Engineer: The target is a PqqD family protein from Sphingomonadaceae, possibly a single domain of it: MAGSQAIGCTMPLTLGSPVEGASRPSFHASLDGQAAIVELDSGAVFRLAKQATPGEIAEVLQSKREEIEDAATRLAGDGFITHRDGGVEILITALDL

The starting binder is an antibody Fv, its heavy chain (HC) and light chain (LC) each numbered sequentially: VH: EVQLVQSGAEVKKPGSSVKVSCKASGYTFNKYIISWVRQAPGQGLEWMGEIIPLLGTAYYAQKFQGRVTITADESTSTAYMELSSLRSEDTAVYYCARLLLDEDDDTDYWGQGTLVTVSS VL: NFMLTQPHSVSESPGKTVTISCTRSSGKIGPKDFQWYQQRPGSAPTTVIYRDNKRPSGVPDRFSGSIDSSSNSASLTISGLKTEDEADYYCQSLDRPHSNKVFGGGTKLTVL

Modelled complex:
């Protein structure tokens, strides 16, 4: 990346593996080296996995990782982060996709 | 034609429970969110929660956590909302709705409402 | 937790323009967070604006929505008022930390 604009950028959000046993479909993530959780509300799941069967939901969401990561990065950059015990959470809604 | 048809009005005593049904037709039931919104007489709207029938997982407003259960039966295309430990302030019209969430060409769809009266 | 504050009532003459405000008490308004619902007497609500400024199919273009980030508020504007616009109007926004949908208290619009 050329130019001074790259110097002021926060590190992008890096999406990790799915969170096992979560009440909402969720992914582990790293935001500027800090532990984060990216959650999908019912609208987001609906939009990303509308064509999936019940058994395919997790796999379809995995196939949409780039879209999830992009939305989470925008939300984090705009300050829509919730601070919780030991980390941060980012909630993605249908409106963010 | 998309339709949401709700069960009839109910009169309940305090401390009891009510279960309102919402039968959907005219669309693929398990692929759309059903939301529940109530309105006390002369008052505004209050979101209670929602369900994605495809996942079977419901989400609730914090105020109702522990008292409300939202379920869906895909075989009958029917959603249900059950509110327990009823109090007089739970007297309201209860609506189910398929709310507008996306930039599609469509609109939202609401049931006709179910009046639940809680009186001693 | 936050509140959405709307005026209790507004009135205006047919053909004129009215603006209904909706102020969020705390927390920044997120992108595309606001919906507006119309409820005529005896009927279920219907959406007239979603995602801040979009109209569902069948809603005339005289209905418009806007956001003012500096006042942390949303506005519904209805131009060319008709007597059929007489209704209650509710704004709604997302409480992201609690994954909750919050409605304003409602505004009764009277068309004189």
């Amino acid at each position: 990346m050329a130019g001074s604009q790259a110097i002021g950028c926060t590190m992008p959000l890096t999406l990790g593996s799915p969170v096992e046993g979560a009440s909402r479909p969720s992914f582990h993530a790293s935001l500027d080296g800090q532990a984060a959780i990216v959650e999908l509300d019912s609208g987001a799941v609906f939009r990303l996995a509308k064509q999936a069967t019940p058994g395919e939901i997790a796999e379809v969401l995995q196939s949409k990782r780039e879209e999830i990561e992009d939305a989470a990065t925008r939300l984090a950059g705009d300050g829509f982060i919730t601070h919780r015990d030991g980390g941060v959470e980012i909630l993605i809604t249908a409106l963010d996709l | 034609e998309v339709q949401l048809v709700q069960s009839g009005a109910e009169v309940k005593k305090p401390g009891s429970s009510v279960k309102v049904s919402c039968k959907a037709s005219g669309y693929t039931f398990n692929k759309y969110i059903i939301s529940w919104v109530r309105q006390a007489p002369g008052q505004g709207l209050e979101w209670m929660g929602e369900i994605i029938p495809l996942l079977g997982t419901a989400y609730y407003a914090q105020k109702f956590q522990g008292r409300v259960t939202i379920t869906a039966d895909e075989s009958t295309s029917t959603a249900y909302m059950e509110l327990s430990s009823l109090r007089s302030e739970d007297t309201a019209v209860y609506y189910c709705a398929r709310l507008l969430l996306d930039e599609d060409d469509d609109t939202d769809y609401w049931g006709q409402g179910t009046l639940v009266t809680v009186s001693s | 937790n936050f509140m959405l504050t709307q005026p209790h009532s507004v009135s205006e003459s047919p053909g004129k323009t009215v603006t209904i405000s909706c102020t969020r008490s705390s927390g920044k308004i997120g992108p595309k967070d606001f919906q507006w619902y119309q409820q005529r007497p005896g009927s279920a609500p219907t959406t007239v604006i979603y995602r801040d400024n979009k109209r569902p199919s069948g809603v005339p273009d005289r209905f418009s929505g806007s956001i003012d980030s500096s006042s942390n508020s949303a506005s519904l504007t209805i131009s060319g008022l008709k007597t059929e616009d007489e209704a209650d109007y509710y704004c709604q926004s997302l409480d992201r930390p609690h994954s909750n949908k919050v409605f304003g208290g409602g505004t009764k619009l009277t068309v004189l």

Where does it sit?

Analyst: On a surface of helices, strands and loops, with the HC around target Ser42, Phe46 and Arg47, and the LC around target Phe80 and Leu95. Every structure and outcome here is computed, not measured.

Engineer: LC Asn100 has no steady target contact. Is replacing asparagine 100 with aspartate favourable for binding?

Analyst: It is predicted to be neutral, so the parent sequence, our best so far, stays. Aspartate makes no steady contact either, and LC Arg51 loses its hydrogen bond to the backbone of target Leu95.

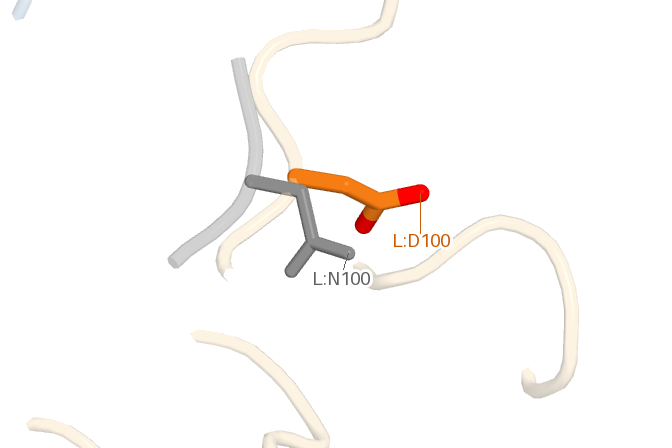
LC asparagine 100 to aspartate, old side chain gray and new orange, with no target residue (blue in other close-ups) near enough to draw. Here and below, any dashes link polar atoms that lie close in one sampled model; the discussion ignores those that don't recur across predictions.

Engineer: HC Tyr32 also lacks a steady contact. Does tyrosine 32 to histidine cost us anything?

Analyst: No cost; predicted binding holds. Histidine only grazes target Phe46, probably too lightly to matter, and the same LC Arg51 bond goes.

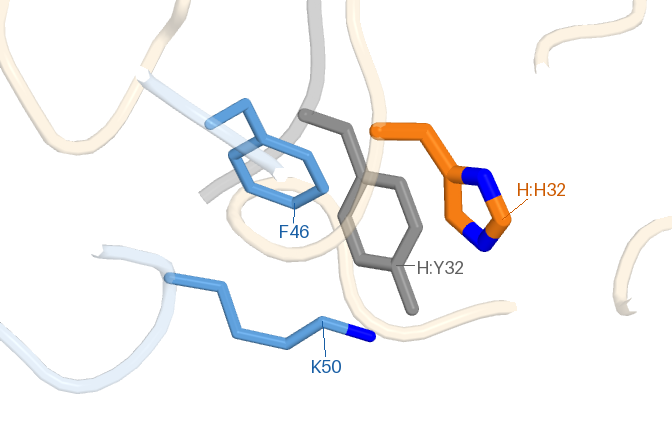
HC tyrosine 32 to histidine, with target Phe46 and Lys50.

Engineer: LC Ile29 brushes target Phe80, while LC Pro97 rests on target Thr82 and has a backbone hydrogen bond to Arg84. Which way does binding move with isoleucine 29 to leucine plus proline 97 to asparagine?

Analyst: Neither way, as modelled. Those contacts persist, asparagine adds a hydrogen bond to target Thr82, and HC Tyr59 meets target Asp41. Losing the LC Arg51 bond may offset these gains.

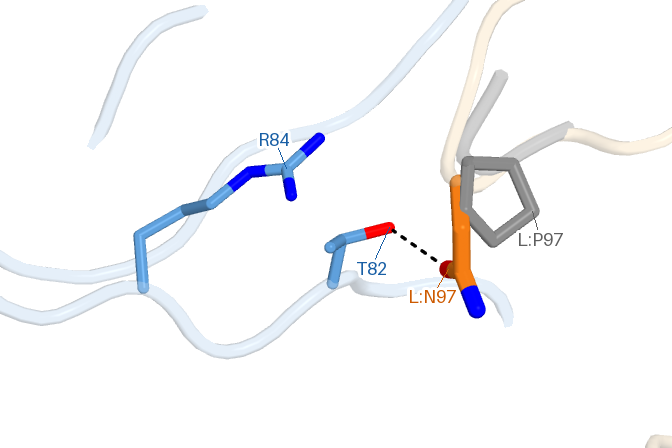
LC proline 97 to asparagine, with target Thr82 and Arg84.

Engineer: HC Asp102 forms a salt bridge with target Arg47. Can I order aspartate 102 to phenylalanine without losing binding?

Analyst: Yes, binding is expected to hold steady. The ring lies against target Gly43, Phe46, Arg47 and Ala94, perhaps compensating for the loss of the salt bridge and the LC Arg51 bond.

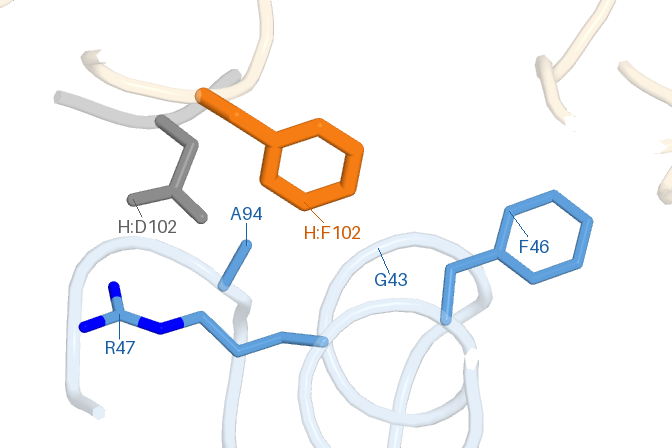
HC aspartate 102 to phenylalanine, with target Gly43, Phe46, Arg47 and Ala94.

Engineer: LC Gln35 just reaches target Leu95. What is the expected effect of glutamine 35 to lysine?

Analyst: Essentially none is expected. Lysine makes no steady contact, suggesting that the original touch contributes little.

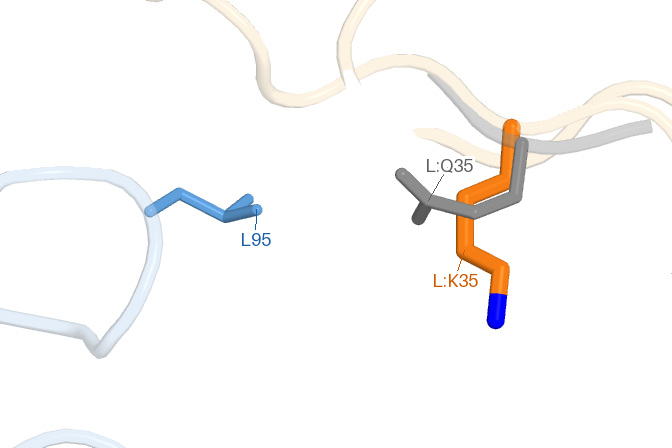
LC glutamine 35 to lysine, with target Leu95.

Engineer: HC Tyr59 lies against target Arg24 and Ser42. Is tyrosine 59 to glutamate favourable?

Analyst: Neither favourable nor harmful, by prediction. Glutamate forms a salt bridge with target Arg24 and hydrogen bonds with Ser42, but approaches the negative Asp41. Neighbouring contacts shift too: HC Thr57 gains a bond to target Ser42 while HC Glu50 loses one. The gains and losses plausibly cancel.

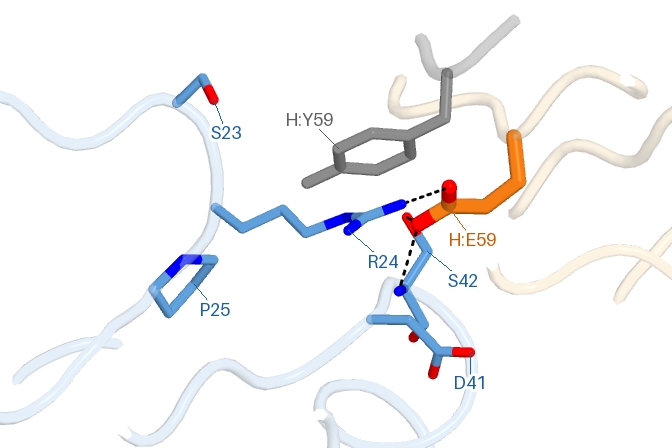
HC tyrosine 59 to glutamate, with target Arg24, Asp41 and Ser42.

Engineer: LC Ser99 hydrogen-bonds to target Arg24. In which direction does serine 99 to alanine take binding?

Analyst: Upward: predicted binding improves, and this candidate becomes the parent sequence. Alanine gives up the bond and only skims target Arg24 and Leu91, so the contacts don't explain the gain. A small nonpolar group may be easier to shield from water here than a hydroxyl.

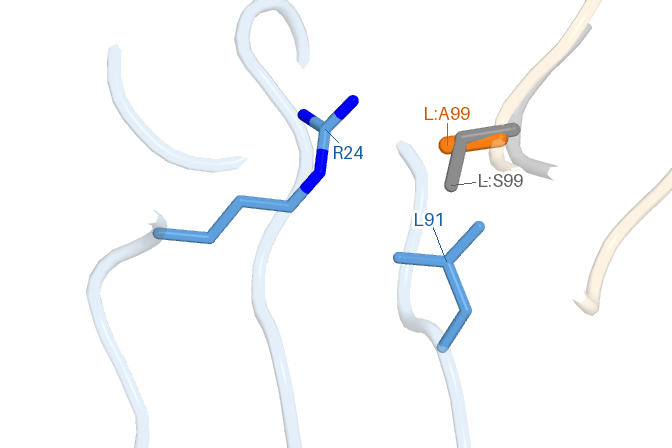
LC serine 99 to alanine, with target Arg24 and Leu91.

Engineer: LC Lys32 grazes target Leu95. Does lysine 32 to tyrosine cost any binding?

Analyst: No, computed binding holds, though the replacement isn't kept. Tyrosine touches that leucine just as lightly, which may be why. HC Leu54 slips off target Pro54, and LC Arg96 off target Phe80.

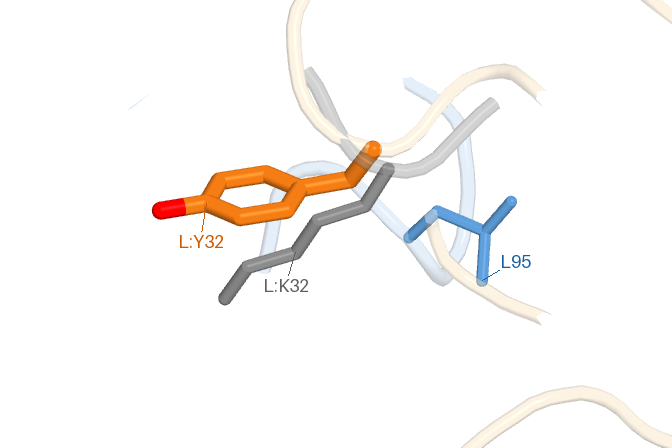
LC lysine 32 to tyrosine, with target Leu95.

Engineer: HC Asp104 has faint contact with target Lys50. Can I safely order aspartate 104 to glutamine?

Analyst: Yes, predicted binding stays level. Glutamine only brushes target Arg47 and Lys50, while HC Asp102 gains a salt bridge to that arginine. The charge at HC 104 seems dispensable.

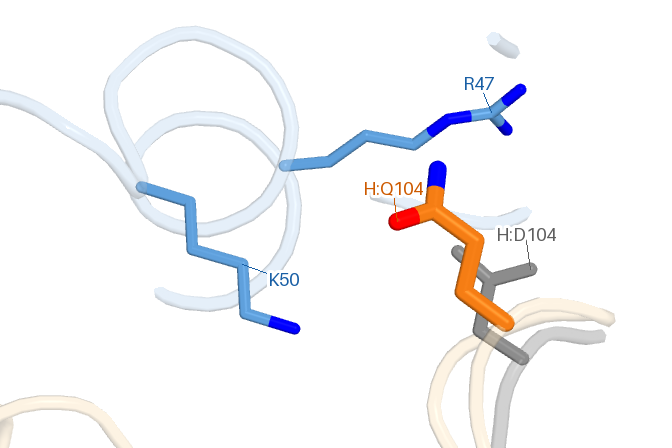
HC aspartate 104 to glutamine, with target Arg47 and Lys50.

Engineer: LC Ala99 skims target Arg24 and Leu91. What should I expect from alanine 99 to glutamate?

Analyst: It is expected to diminish binding, so alanine stays. Glutamate presses against both residues and forms a salt bridge with the arginine, but sits near target Glu39. Repulsion and the cost of burying a charge probably outweigh the bridge.

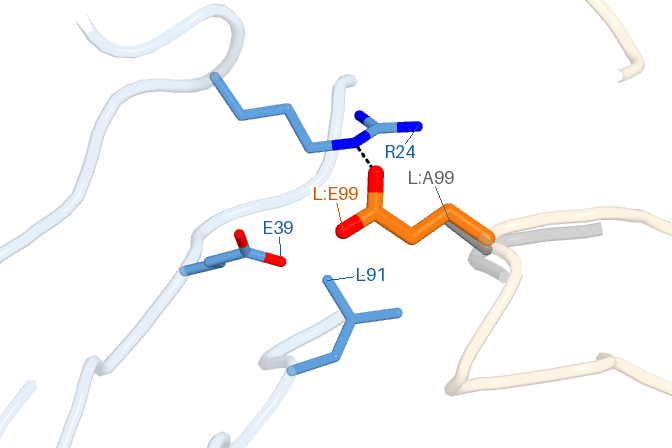
LC alanine 99 to glutamate, with target Arg24, Glu39 and Leu91.

Engineer: HC Leu54 rests on target Phe46 and Pro54. LC Arg96 lies against target Phe80, bonds to the Leu91 backbone and pairs with Asp96. Is HC leucine 54 to tyrosine with LC arginine 96 to serine favourable?

Analyst: No, it is predicted to be unfavourable, and the binder's placement is too uncertain to read contacts. Serine cannot keep the salt bridge and tyrosine may crowd its site, but neither can be singled out.

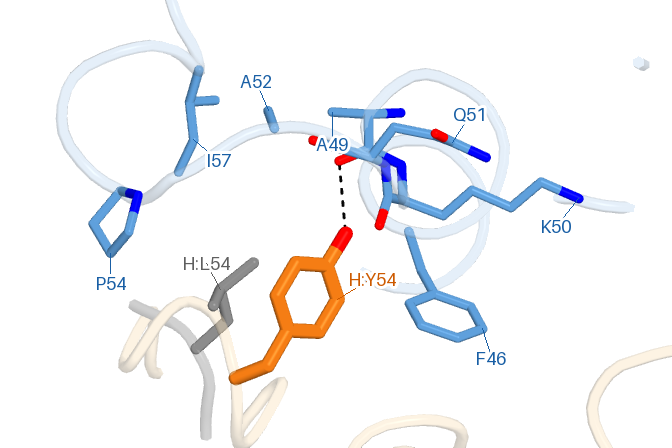
HC leucine 54 to tyrosine, with target residues including Phe46, Pro54 and Ile57.

Engineer: HC Ile33 sits against target Ser42 and Phe46, and HC Tyr59 now touches target Arg24 and bonds to the Ser23 backbone. Does isoleucine 33 to leucine plus tyrosine 59 to leucine cost us anything?

Analyst: Yes, predicted binding falls sharply, and no reliable arrangement emerges. Altered branching at HC 33 could spoil the fit, and leucine at HC 59 lacks the hydrogen bonding that tyrosine and glutamate offer. Either or both may be responsible.

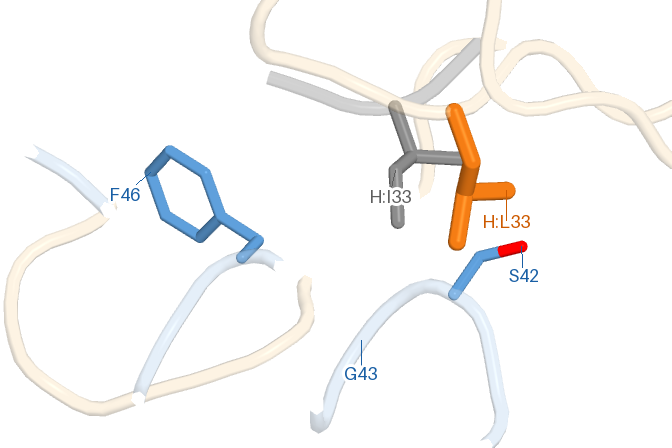
HC isoleucine 33 to leucine, with target Ser42, Gly43 and Phe46.

Engineer: HC Ile52 contacts target Ser42 and Phe46, and HC Asp104 just reaches target Lys50. Which way does binding go with isoleucine 52 to valine plus aspartate 104 to glutamate?

Analyst: No directional change is predicted, so the parent sequence stays. Valine keeps target Ser42 but loses Phe46, the longer glutamate forms a salt bridge with target Lys50, and HC Leu55 picks up target Val45. These may balance, or each may matter little.

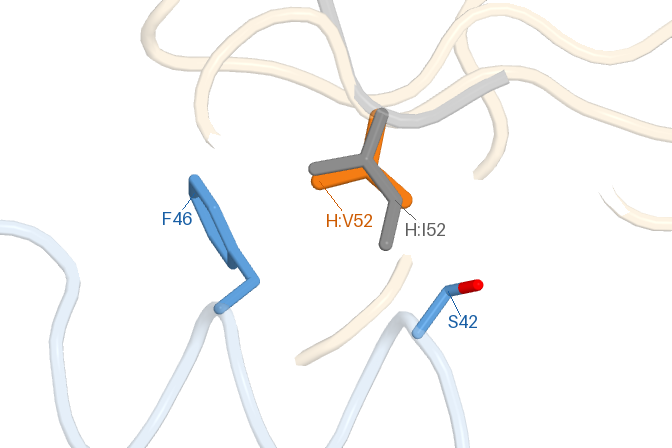
HC isoleucine 52 to valine, with target Ser42 and Phe46.

Engineer: HC Ile33 still contacts target Ser42 and Phe46, and LC Arg96 target Phe80, Leu91 and Asp96. Can I order isoleucine 33 to leucine with arginine 96 to isoleucine without worry?

Analyst: No, binding is predicted to drop, and the new contacts are uncertain. Losing arginine's polar bonds is a plausible cause, but both positions also change in other weakened candidates, and neither changes alone.

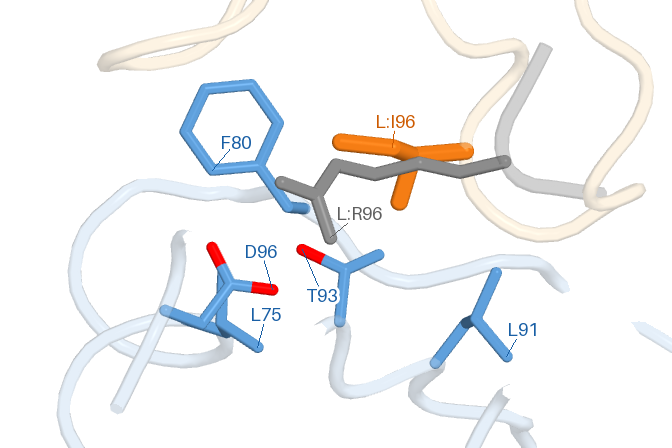
LC arginine 96 to isoleucine, laid onto the parent sequence's pose, with target Phe80, Leu91 and Asp96.

Engineer: HC Ile52 sits on target Ser42 and Phe46, and LC Lys32 grazes target Leu95. What is the expected effect of isoleucine 52 to leucine with lysine 32 to tyrosine?

Analyst: It is expected to enhance binding greatly, and both replacements enter the parent sequence. Leucine settles against target Val45 and Phe46, while tyrosine still only grazes Leu95. HC Tyr32 now meets target Phe46 and HC Leu54 target Thr53, though HC Glu50 nears the like-charged target Asp41. Since the LC replacement is neutral alone, leucine's fit on this hydrophobic patch probably drives the gain, although the two could cooperate.

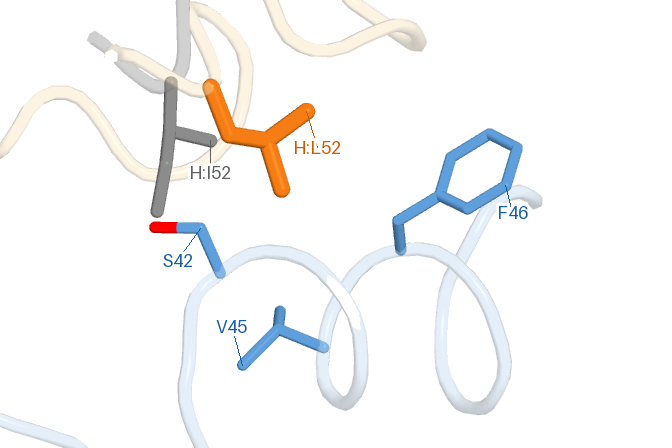
HC isoleucine 52 to leucine, with target Ser42, Val45 and Phe46.

Engineer: Which candidate is best overall?

Analyst: That one, carrying HC Leu52, LC Tyr32 and LC Ala99: VH: EVQLVQSGAEVKKPGSSVKVSCKASGYTFNKYIISWVRQAPGQGLEWMGEILPLLGTAYYAQKFQGRVTITADESTSTAYMELSSLRSEDTAVYYCARLLLDEDDDTDYWGQGTLVTVSS VL: NFMLTQPHSVSESPGKTVTISCTRSSGKIGPYDFQWYQQRPGSAPTTVIYRDNKRPSGVPDRFSGSIDSSSNSASLTISGLKTEDEADYYCQSLDRPHANKVFGGGTKLTVL

It is predicted to bind far better than the start, with moderate confidence in the modelled interface.

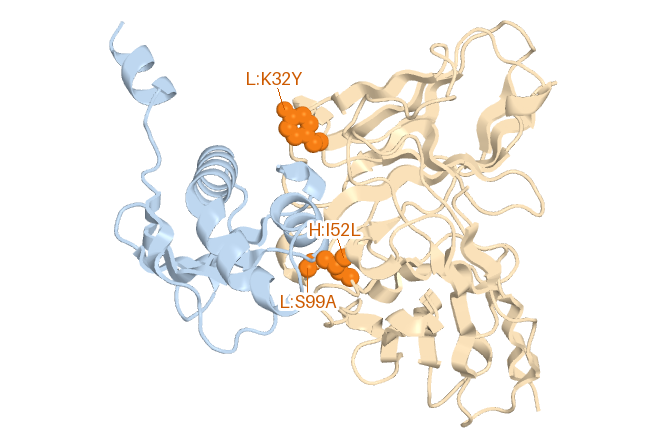
The final complex, target pale blue and binder pale orange, with side chains that differ from the start as orange spheres.

Engineer: What does this target want from a binder?

Analyst: The predictions favour hydrophobic cover for target Val45 and Phe46, centred on HC Leu52, with HC Tyr32 and Leu101 also against the phenylalanine. Beside target Arg24 and Leu91, they favour a small nonpolar residue at LC 99.

On the evidence of paired replacements only, they favour keeping aliphatic HC Ile33 on target Ser42 and HC Leu54 around target Pro54, a hydrogen-bonding side chain at HC 59, and positive LC Arg96 opposite target Asp96. Avoid glutamate at LC 99, and don't count on extra polar bonds: no candidate whose new side chain adds a salt bridge improves predicted binding.